# Replacements in a nanobody against a Pseudomonas oxidoreductase

The target is a Pseudomonas oxidoreductase of the short-chain dehydrogenase/reductase family.

Target sequence: MNFNEETVLITGGASGMGASHVRAFHALGANVVIADIASGLGQELSEELGDRALYVHLDVADEGSWRSAVAATNVTFGATSVLINNAGIIGIEALDADDSGLFRKMLDINLTGSYLGIAAVIGDMRKRGGGAIVNIASTAAVRGYPLASAYCASKWGVLGLTKAAALELAHDNIRVNAVLPGPVQTPMTAPHDLSAVLSVQPIARAAQPEEISRMVTFLAHRDSGYITGAEFLVDGGSTLGSIPKNWRELHK

Starting nanobody, numbered sequentially along the chain: QVQLVESGGGLVQAGGSLKVSCAASGRTVSYMDMAWFRQAPGKEREFVSGINFFGGTNYADSVKGRFTISRDNTKNTVSLQMDSLKPEDTAVYYCAARFFYSESPSIPGEYDYWGQGTQVTVSS

Backbone model:
């Protein structure tokens, strides 16, 4: 598997899972565009990777920012052939809390930002004769979490966007799929808090970012040409159901 | 409306210790990403340390191993314990908050609420 001569734009690419995606595509021969608001981290990653890496500033909720990022991509590498909609935020807030703007902000970043990305790249993908789009959703797209109504709504919306875009763009040879990660180990995640959540998960650990990136690169690759409009859980079985902690002892 | 008030600044000799605290009102600190930034005269505001609402902590390389961020949900405060202080740690220290988690804690523009700052001066 290689991505030679592909131009891959990764939103939120300067850190966390996004940086893992950037590294994975770069190692497979792609030109990678690290699109992030974090200019310091993004420039550091671009310099580390050297050739075939470009940092661009991108606020995914701002249409003008998308135009600038796509223009810079075109000048450096040519048309975007793969888009990874990875940028996102998560917040918690009770339903009866004062209107803080958080609900709207999460929809704007997580959902509208993904839509704007698709809109920004599909013209160039059509001219190239095709492309691939991978939206990073979440297990929160298929199950609820208390205090996370905005996050759940935004990620469920990403699945709807994925299906609509896949249907609309199939004739253009543009595929659109979603990856639904469970908990992922990043430097910003407190290990202690994760252990409580993970105790009821069939694969009782968080994923390494690279485990998510393997699915992302698989879906984006030209050999996945029959896969569109699909949702891929990479969640250690966390959404399958509930089992008693001692179920094995109950059957002895 | 969230309000943040810093306290605990002062003058300390090099090698000494100081604790600065940020009292929050209007929202529980465990529902916010909280951070400390600092600004020395003639320099830009820089990230020092953060604590997200998952409990994860992050530190700038220049302070790692010397500074410890913590929060107290009972007092609704976030504190920064600063040990082994150096003259280059002299700055106004600002508490900041945002209502969401992001992988990039170091971007001042993502923080909507700021305290007025507290001066820390480290003498030679």
């Amino acid at each position: 598997m290689n991505f030679n001569e592909e131009t891959v734009l990764i939103t939120g690419g300067a850190s966390g899972m996004g940086a893992s995606h950037v590294r994975a595509f770069h190692a497979l021969g792609a030109n990678v565009v690290i699109a992030d608001i974090a200019s310091g981290l993004g420039q550091e990653l671009s310099e580390e990777l050297g050739d075939r890496a470009l940092y661009v500033h991108l606020d995914v909720a701002d249409e003008g920012s998308w135009r600038s990022a796509v223009a810079a991509t075109n000048v450096t590498f040519g048309a975007t052939s793969v888009l990874i909609n990875n940028a996102g935020i998560i917040g918690i807030e009770a339903l009866d809390a004062d209107d803080s703007g958080l609900f709207r902000k999460m929809l704007d970043i997580n959902l509208t930002g993904s839509y704007l990305g698709i809109a920004a790249v599909i013209g160039d993908m059509r001219k190239r004769g095709g492309g691939a789009i991978v939206n990073i959703a979440s297990t929160a797209a298929v199950r609820g979490y208390p205090l996370a109504s905005a996050y759940c709504a935004s990620k469920w919306g990403v699945l709807g966007l994925t299906k609509a875009a896949a249907l609309e763009l199939a004739h253009d040879n543009i595929r659109v799929n979603a990856v639904l990660p469970g908990p992922v180990q990043t430097p910003m995640t407190a290990p202690h808090d994760l252990s409580a959540v993970l105790s009821v998960q069939p694969i009782a650990r968080a994923a390494q970012p690279e485990e998510i990136s393997r699915m992302v690169t698989f879906l984006a690759h030209r050999d996945s040409g029959y896969i569109t409009g699909a949702e891929f859980l990479v969640d250690g079985g966390s959404t399958l159901g509930s089992i008693p902690k001692n179920w094995r002892e109950l059957h002895k | 409306q969230v309000q943040l008030v810093e306290s605990g600044g002062g003058l300390v000799q090099a090698g000494g210790s100081l604790k600065v605290s940020c009292a929050a009102s209007g929202r529980t600190v465990s529902y916010m990403d909280m951070a400390w930034f600092r600004q020395a005269p003639g320099k830009e505001r820089e990230f020092v340390s953060g604590i997200n609402f998952f409990g994860g902590t992050n530190y700038a390389d220049s302070v790692k191993g010397r500074f410890t961020i913590s929060r107290d949900n009972t007092k609704n405060t976030v504190s920064l314990q600063m040990d082994s202080l150096k003259p280059e740690d002299t700055a106004v220290y600002y508490c900041a908050a945002r209502f969401f988690y992001s992988e990039s804690p170091s971007i001042p523009g993502e923080y909507d609420y700021w305290g007025q700052g507290t001066q820390v001066t480290v003498s030679s």

Nothing here is measured at the bench: both the structures and the outcomes are computed predictions.

## G56R + N58S

Q: In the binder's CDR2, G56 grazes target M188 and A190, and N58 rests against that methionine. Hypothetically, would G56R + N58S make binding worse or better?

A: Worse than the starting design, by prediction. No reliable pose emerges, so new contacts are unknown. Arginine may crowd the target loop.

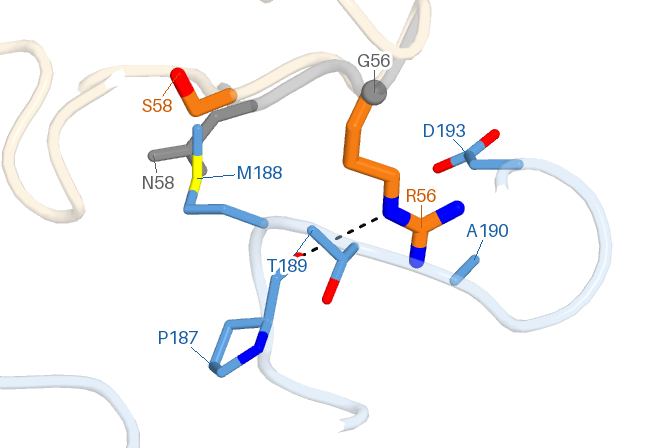
G56R + N58S beside target M188 and A190, with old side chains gray, new ones orange and target residues blue. Throughout, dashed lines are the polar contacts of just the one model drawn; some don't hold up in repeat predictions, and the text doesn't count them.

## Y101V + E103G

Q: In CDR3, binder Y101 lies against target I90 and M188 and shares a backbone hydrogen bond with I90. Binder E103 touches target G16. Does the Y101V + E103G variant lose affinity?

A: Yes, much predicted affinity is lost, and the pose is uncertain. Valine probably cannot span both hydrophobic residues as the ring does, and glycine may loosen the loop.

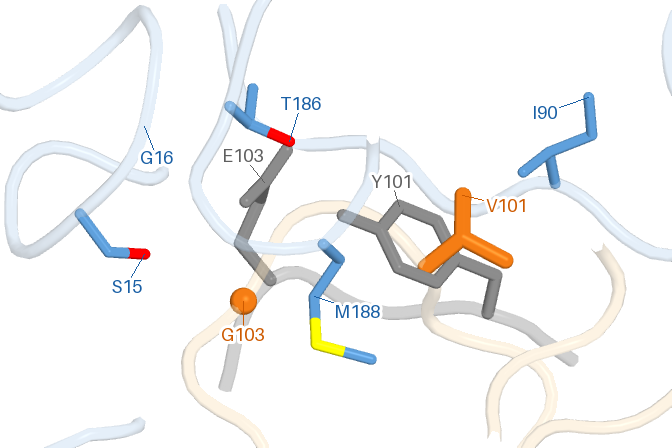
Y101V + E103G near target G16, I90 and M188.

## R27Y + F53N

Q: Binder R27, in CDR1, forms a salt bridge with target E93 and a hydrogen bond to the target's I92 backbone. Binder F53, in CDR2, covers target G91 and I92. Will the target be bound less tightly after R27Y + F53N?

A: Yes, far less tightly in the prediction, with no dependable placement. Losing the positive charge, the nonpolar cover or both could be responsible.

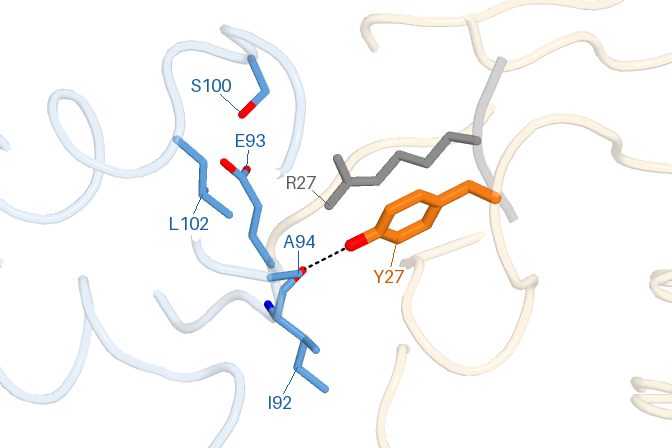
R27Y near target I92 and E93.

## F99I + F100I

Q: In CDR3, binder F99 meets target S100 and L102, while binder F100 meets target I89 and K105. Relative to the best design so far, would F99I + F100I be expected to raise or lower binding?

A: Lower it, most likely. The new contacts are unresolved. Isoleucine is hydrophobic too, but it is shorter and branches near the backbone, so reach and shape may matter.

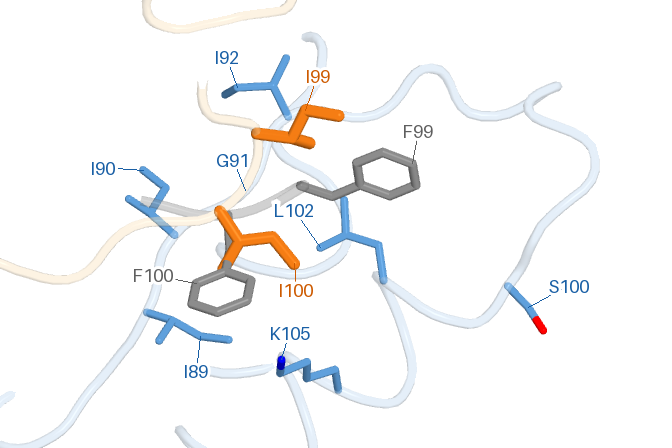
F99I + F100I with target I89, S100, L102 and K105.

## N52A + F53K

Q: In CDR2, binder N52 hydrogen-bonds to the backbone of target M188, and binder F53 sits against target G91 and I92. Would N52A + F53K count as affinity maturation?

A: No, it severely erodes predicted affinity and leaves the pose in doubt. Alanine has no hydrogen-bonding side chain, and lysine brings charge to a nonpolar patch; either could hurt.

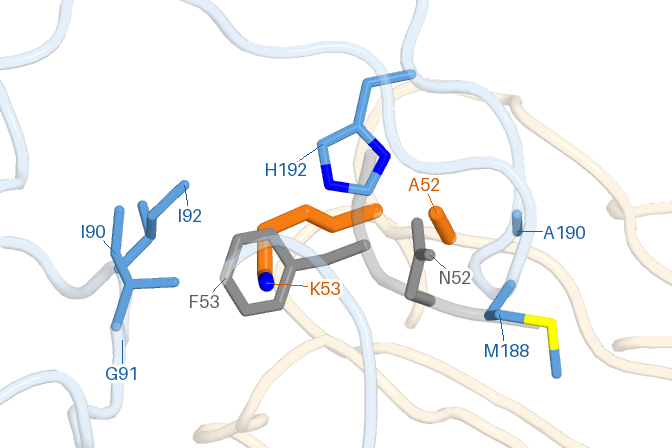
N52A + F53K near target G91, I92 and M188.

## R27Q + E103N

Q: Binder R27 engages target I92 and E93, and binder E103 touches target G16. Does R27Q + E103N leave binding intact?

A: No, modelled binding is badly impaired, with no trustworthy complex. Both new residues are polar but neutral. Glutamine cannot form the salt bridge, a plausible cost, though the shorter side chain at 103 may contribute.

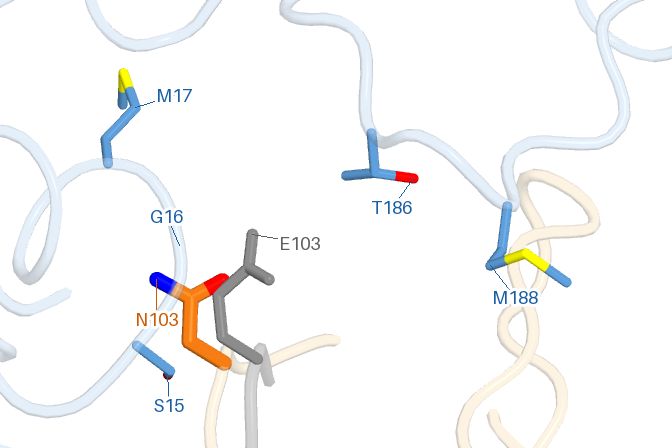
E103N near target S15, G16 and T186.

## G56S + Y101K

Q: Binder G56 skims target M188 and A190, while binder Y101 contacts target I90 and M188. Would G56S + Y101K make the nanobody worse or better at binding?

A: Far worse, by prediction, and its placement is unclear. Lysine could still make a backbone hydrogen bond, but probably substitutes poorly for a broad ring. Even serine may be awkward at 56.

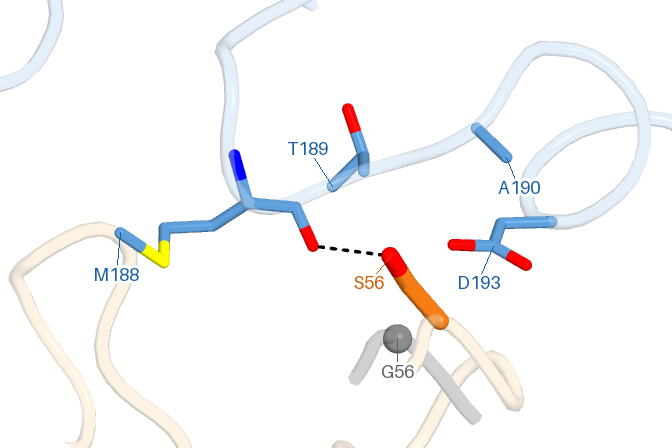
G56S beside target M188, A190 and D193.

## Y31F + F53M

Q: Binder Y31, in CDR1, leans on target I92, and binder F53 covers target G91 and I92. Does the Y31F + F53M variant lose affinity?

A: No, it gains predicted affinity and becomes the best design so far. Both new residues touch target I92, and F31 also reaches target L147. Binder F100 adds target L102, binder E103 trades target G16 for a hydrogen bond to target S15, and binder E110 leaves target I37. Dropping a hydroxyl and adding a flexible nonpolar chain may improve the fit, though their contributions cannot be separated.

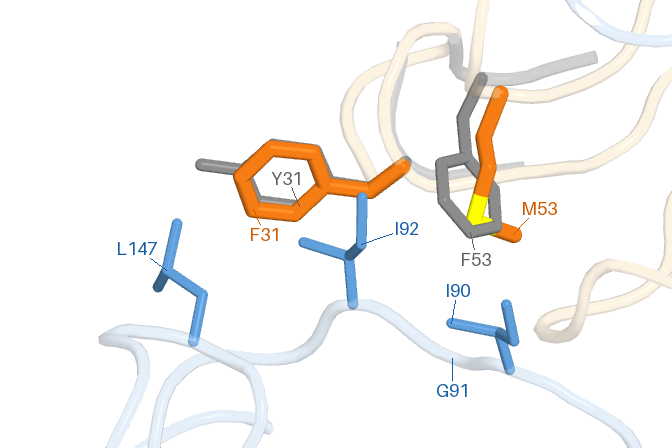
Y31F + F53M around target I92 and L147.

## M53T + S104G

Q: Binder M53 contacts target I92, and binder S104, in CDR3, brushes target S15, D36 and A38. Will the target be bound less tightly after M53T + S104G?

A: Yes, far less tightly as modelled, without a credible pose. Threonine may be too short and polar for this patch, and glycine may make CDR3 too mobile.

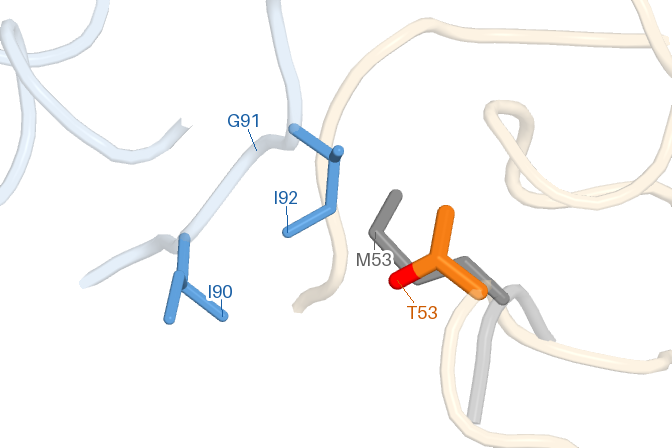
M53T near target I90, G91 and I92.

## G56L + S104R

Q: Binder G56 lightly contacts target M188, A190 and D193, as binder S104 does target S15, D36 and A38. Would G56L + S104R be expected to raise or lower binding relative to the best design so far?

A: Lower it sharply, most likely. No convincing arrangement appears. Light contact need not mean spare room, and either large side chain could clash.

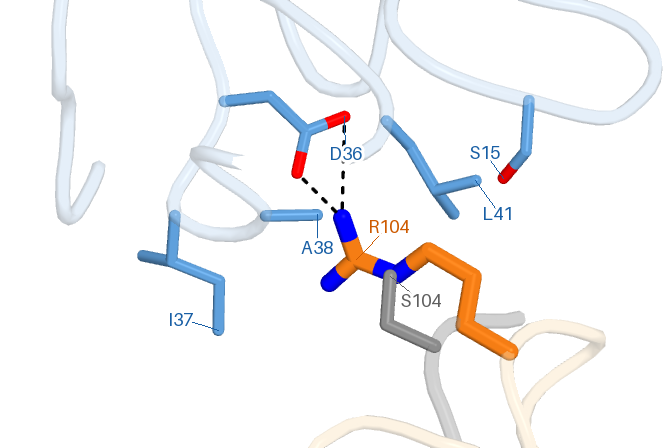
S104R near target S15, D36 and A38.

## F100Y + I107T

Q: Binder F100 nestles among target I89, L102 and K105, and binder I107, also in CDR3, meets target I37 and A38. Would F100Y + I107T mature affinity?

A: No, predicted affinity stays about flat, and the pair is not kept. Y100 retains the ring's partners, while T107 only grazes target A38. Binder E103 regains target G16, and its hydrogen bond to target S15 now involves backbone. Both replacements seem tolerated, although opposing effects could cancel.

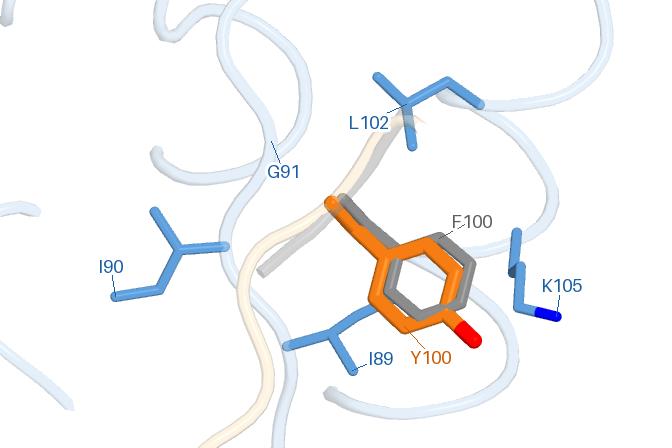
F100Y among target I89, L102 and K105.

## F31R + I107D

Q: Binder F31 touches target I92 and L147, and binder I107 touches target I37 and A38. Does F31R + I107D leave binding intact?

A: No, it greatly impairs predicted binding, and the contacts cannot be read reliably. Each replacement offers charge to a hydrophobic patch, where shedding water would probably be costly.

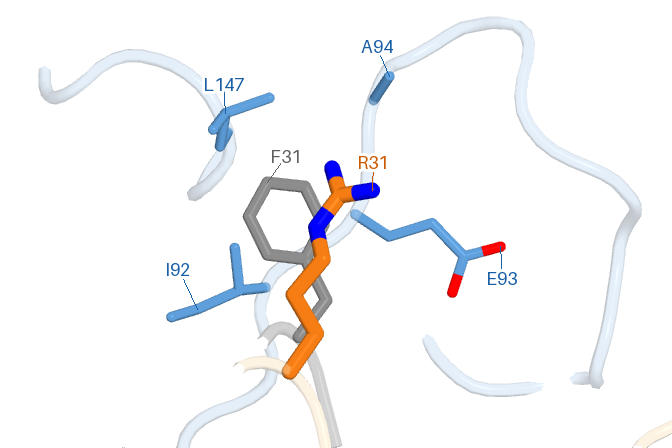
F31R near target I92, E93 and L147.

## N52S + I107V

Q: Binder N52 hydrogen-bonds to the target's M188 backbone, and binder I107 rests on target I37 and A38. Hypothetically, would N52S + I107V make binding worse or better?

A: Better, by prediction, and both are carried forward. V107 keeps the same partners, while S52 keeps the hydrogen bond and also nestles against target M188. New backbone hydrogen bonds join binder F54 to target A190 and binder G56 to target M188, and binder Y101 hydrogen-bonds to target T186. Binder N58 and E103 release target M188 and S15, respectively. Smaller side chains may let the loops settle closer, but neither replacement is tested alone.

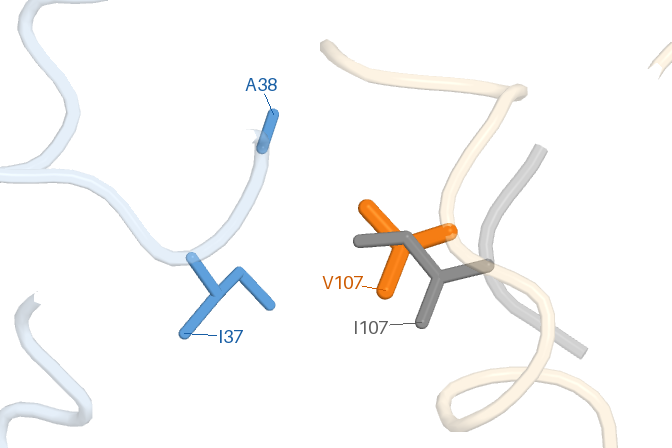
I107V beside target I37 and A38.

## R27K + S104M

Q: Binder R27 bonds with target E93 and the target's I92 backbone, while binder S104 skims target S15, A38 and L41. Does the R27K + S104M variant lose affinity?

A: Yes, the predicted loss is large, and the pose is unreliable. Lysine preserves the charge, so arginine's forked hydrogen-bonding tip may matter, or methionine may overfill position 104.

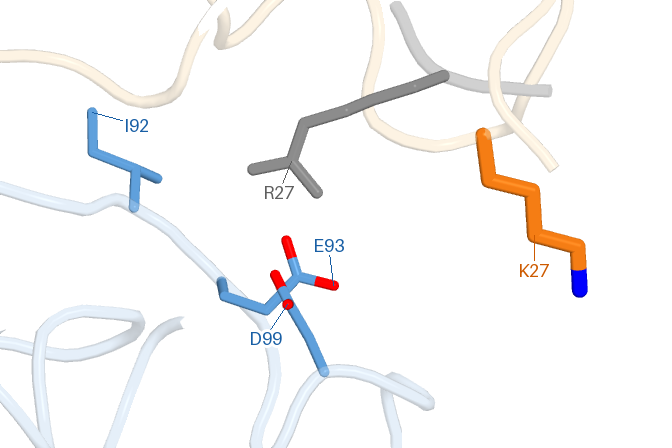
R27K, laid onto the earlier design's pose, near target I92 and E93.

## G56V + E110I

Q: Binder G56 now shares a backbone hydrogen bond with target M188, and binder E110, in CDR3, again touches target I37. Will the target be bound less tightly after G56V + E110I?

A: Yes, far less tightly in the prediction, with no clear placement. Every variant replacing G56 fares worse, suggesting that glycine's size or backbone freedom matters, though each carries a second replacement.

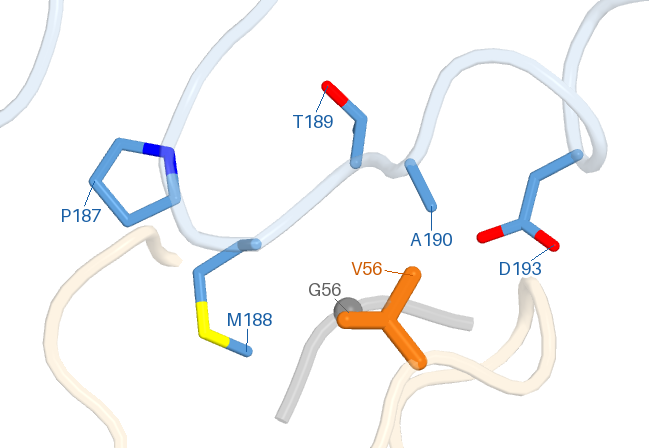
G56V near target M188, A190 and D193.

## F31L + F99L

Q: At this stage binder F31 contacts target I92, and binder F99 contacts target L102. Relative to the best design so far, would F31L + F99L be expected to raise or lower binding?

A: Raise it, most likely, and both are kept. L31 still meets target I92, while L99 only brushes target G91, S100 and L102. Neither ring appears essential, but the contacts do not explain the gain.

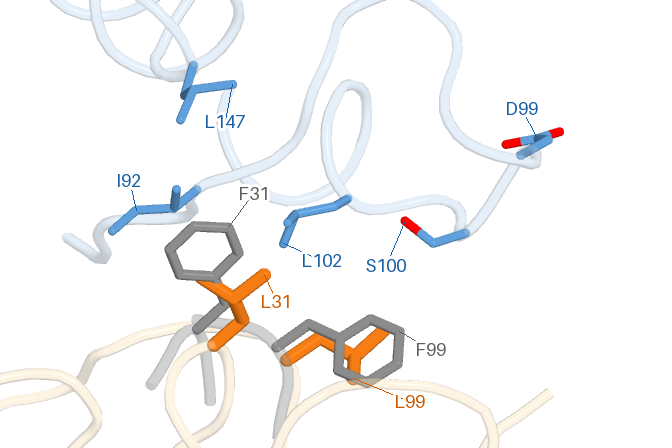
F31L + F99L near target I92, S100 and L102.

## I51P + S52T

Q: Binder I51, in CDR2, has no consistent target partner, while its neighbour S52 touches target M188 and hydrogen-bonds to its backbone. Would I51P + S52T be an affinity-maturing change?

A: No, it strongly erodes predicted affinity. P51 reaches target M188, but T52 makes no lasting contact, and binder E103 loses a hydrogen bond to target T186. Proline's rigidity or threonine's extra methyl may distort CDR2.

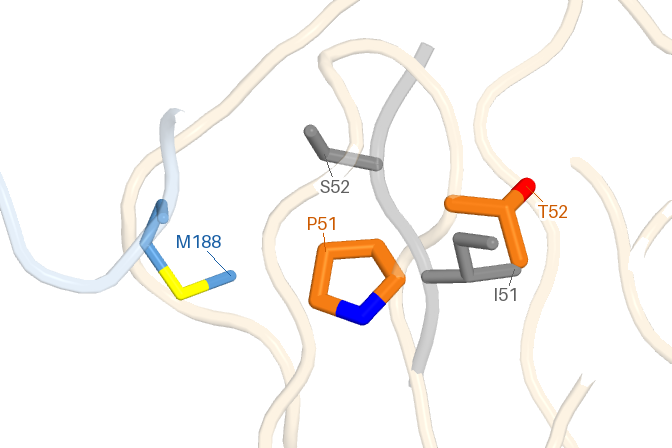
I51P + S52T beside target M188.

## The final design and what the target wants

The best design overall carries Y31L + N52S + F53M + F99L + I107V. It is predicted to be far better than the start, with moderate confidence in its modelled interface.

Final sequence: QVQLVESGGGLVQAGGSLKVSCAASGRTVSLMDMAWFRQAPGKEREFVSGISMFGGTNYADSVKGRFTISRDNTKNTVSLQMDSLKPEDTAVYYCAARLFYSESPSVPGEYDYWGQGTQVTVSS

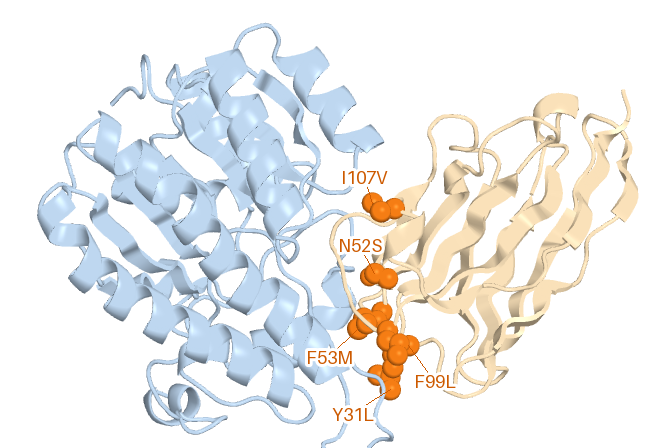
The final complex, with the target pale blue, the binder pale orange and side chains differing from the start as orange spheres.

The predictions favor nonpolar cover for the target's I89–I92 loop: leucine at binder position 31, methionine at 53, and aromatic rings at 54, 100 and 101. Beside these, they favor binder R27 paired with target E93. Leucine suffices at binder 99, and valine at 107 suits target I37 and A38.

Along target T186–D193, they favor a close approach rich in hydrogen bonds. Binder S52 and G56 bond to target M188, binder F54 to target A190, binder G55 to target D193, and binder Y101 and E103 to target T186. Small residues at 52 and 56 appear to allow this fit.

The predictions argue against charge at binder 31 or 107, polar or charged residues at 53, proline at 51 with threonine at 52, and replacing R27, G56, Y101, E103 or S104. Because all replacements come in pairs, these preferences for single positions remain inferences.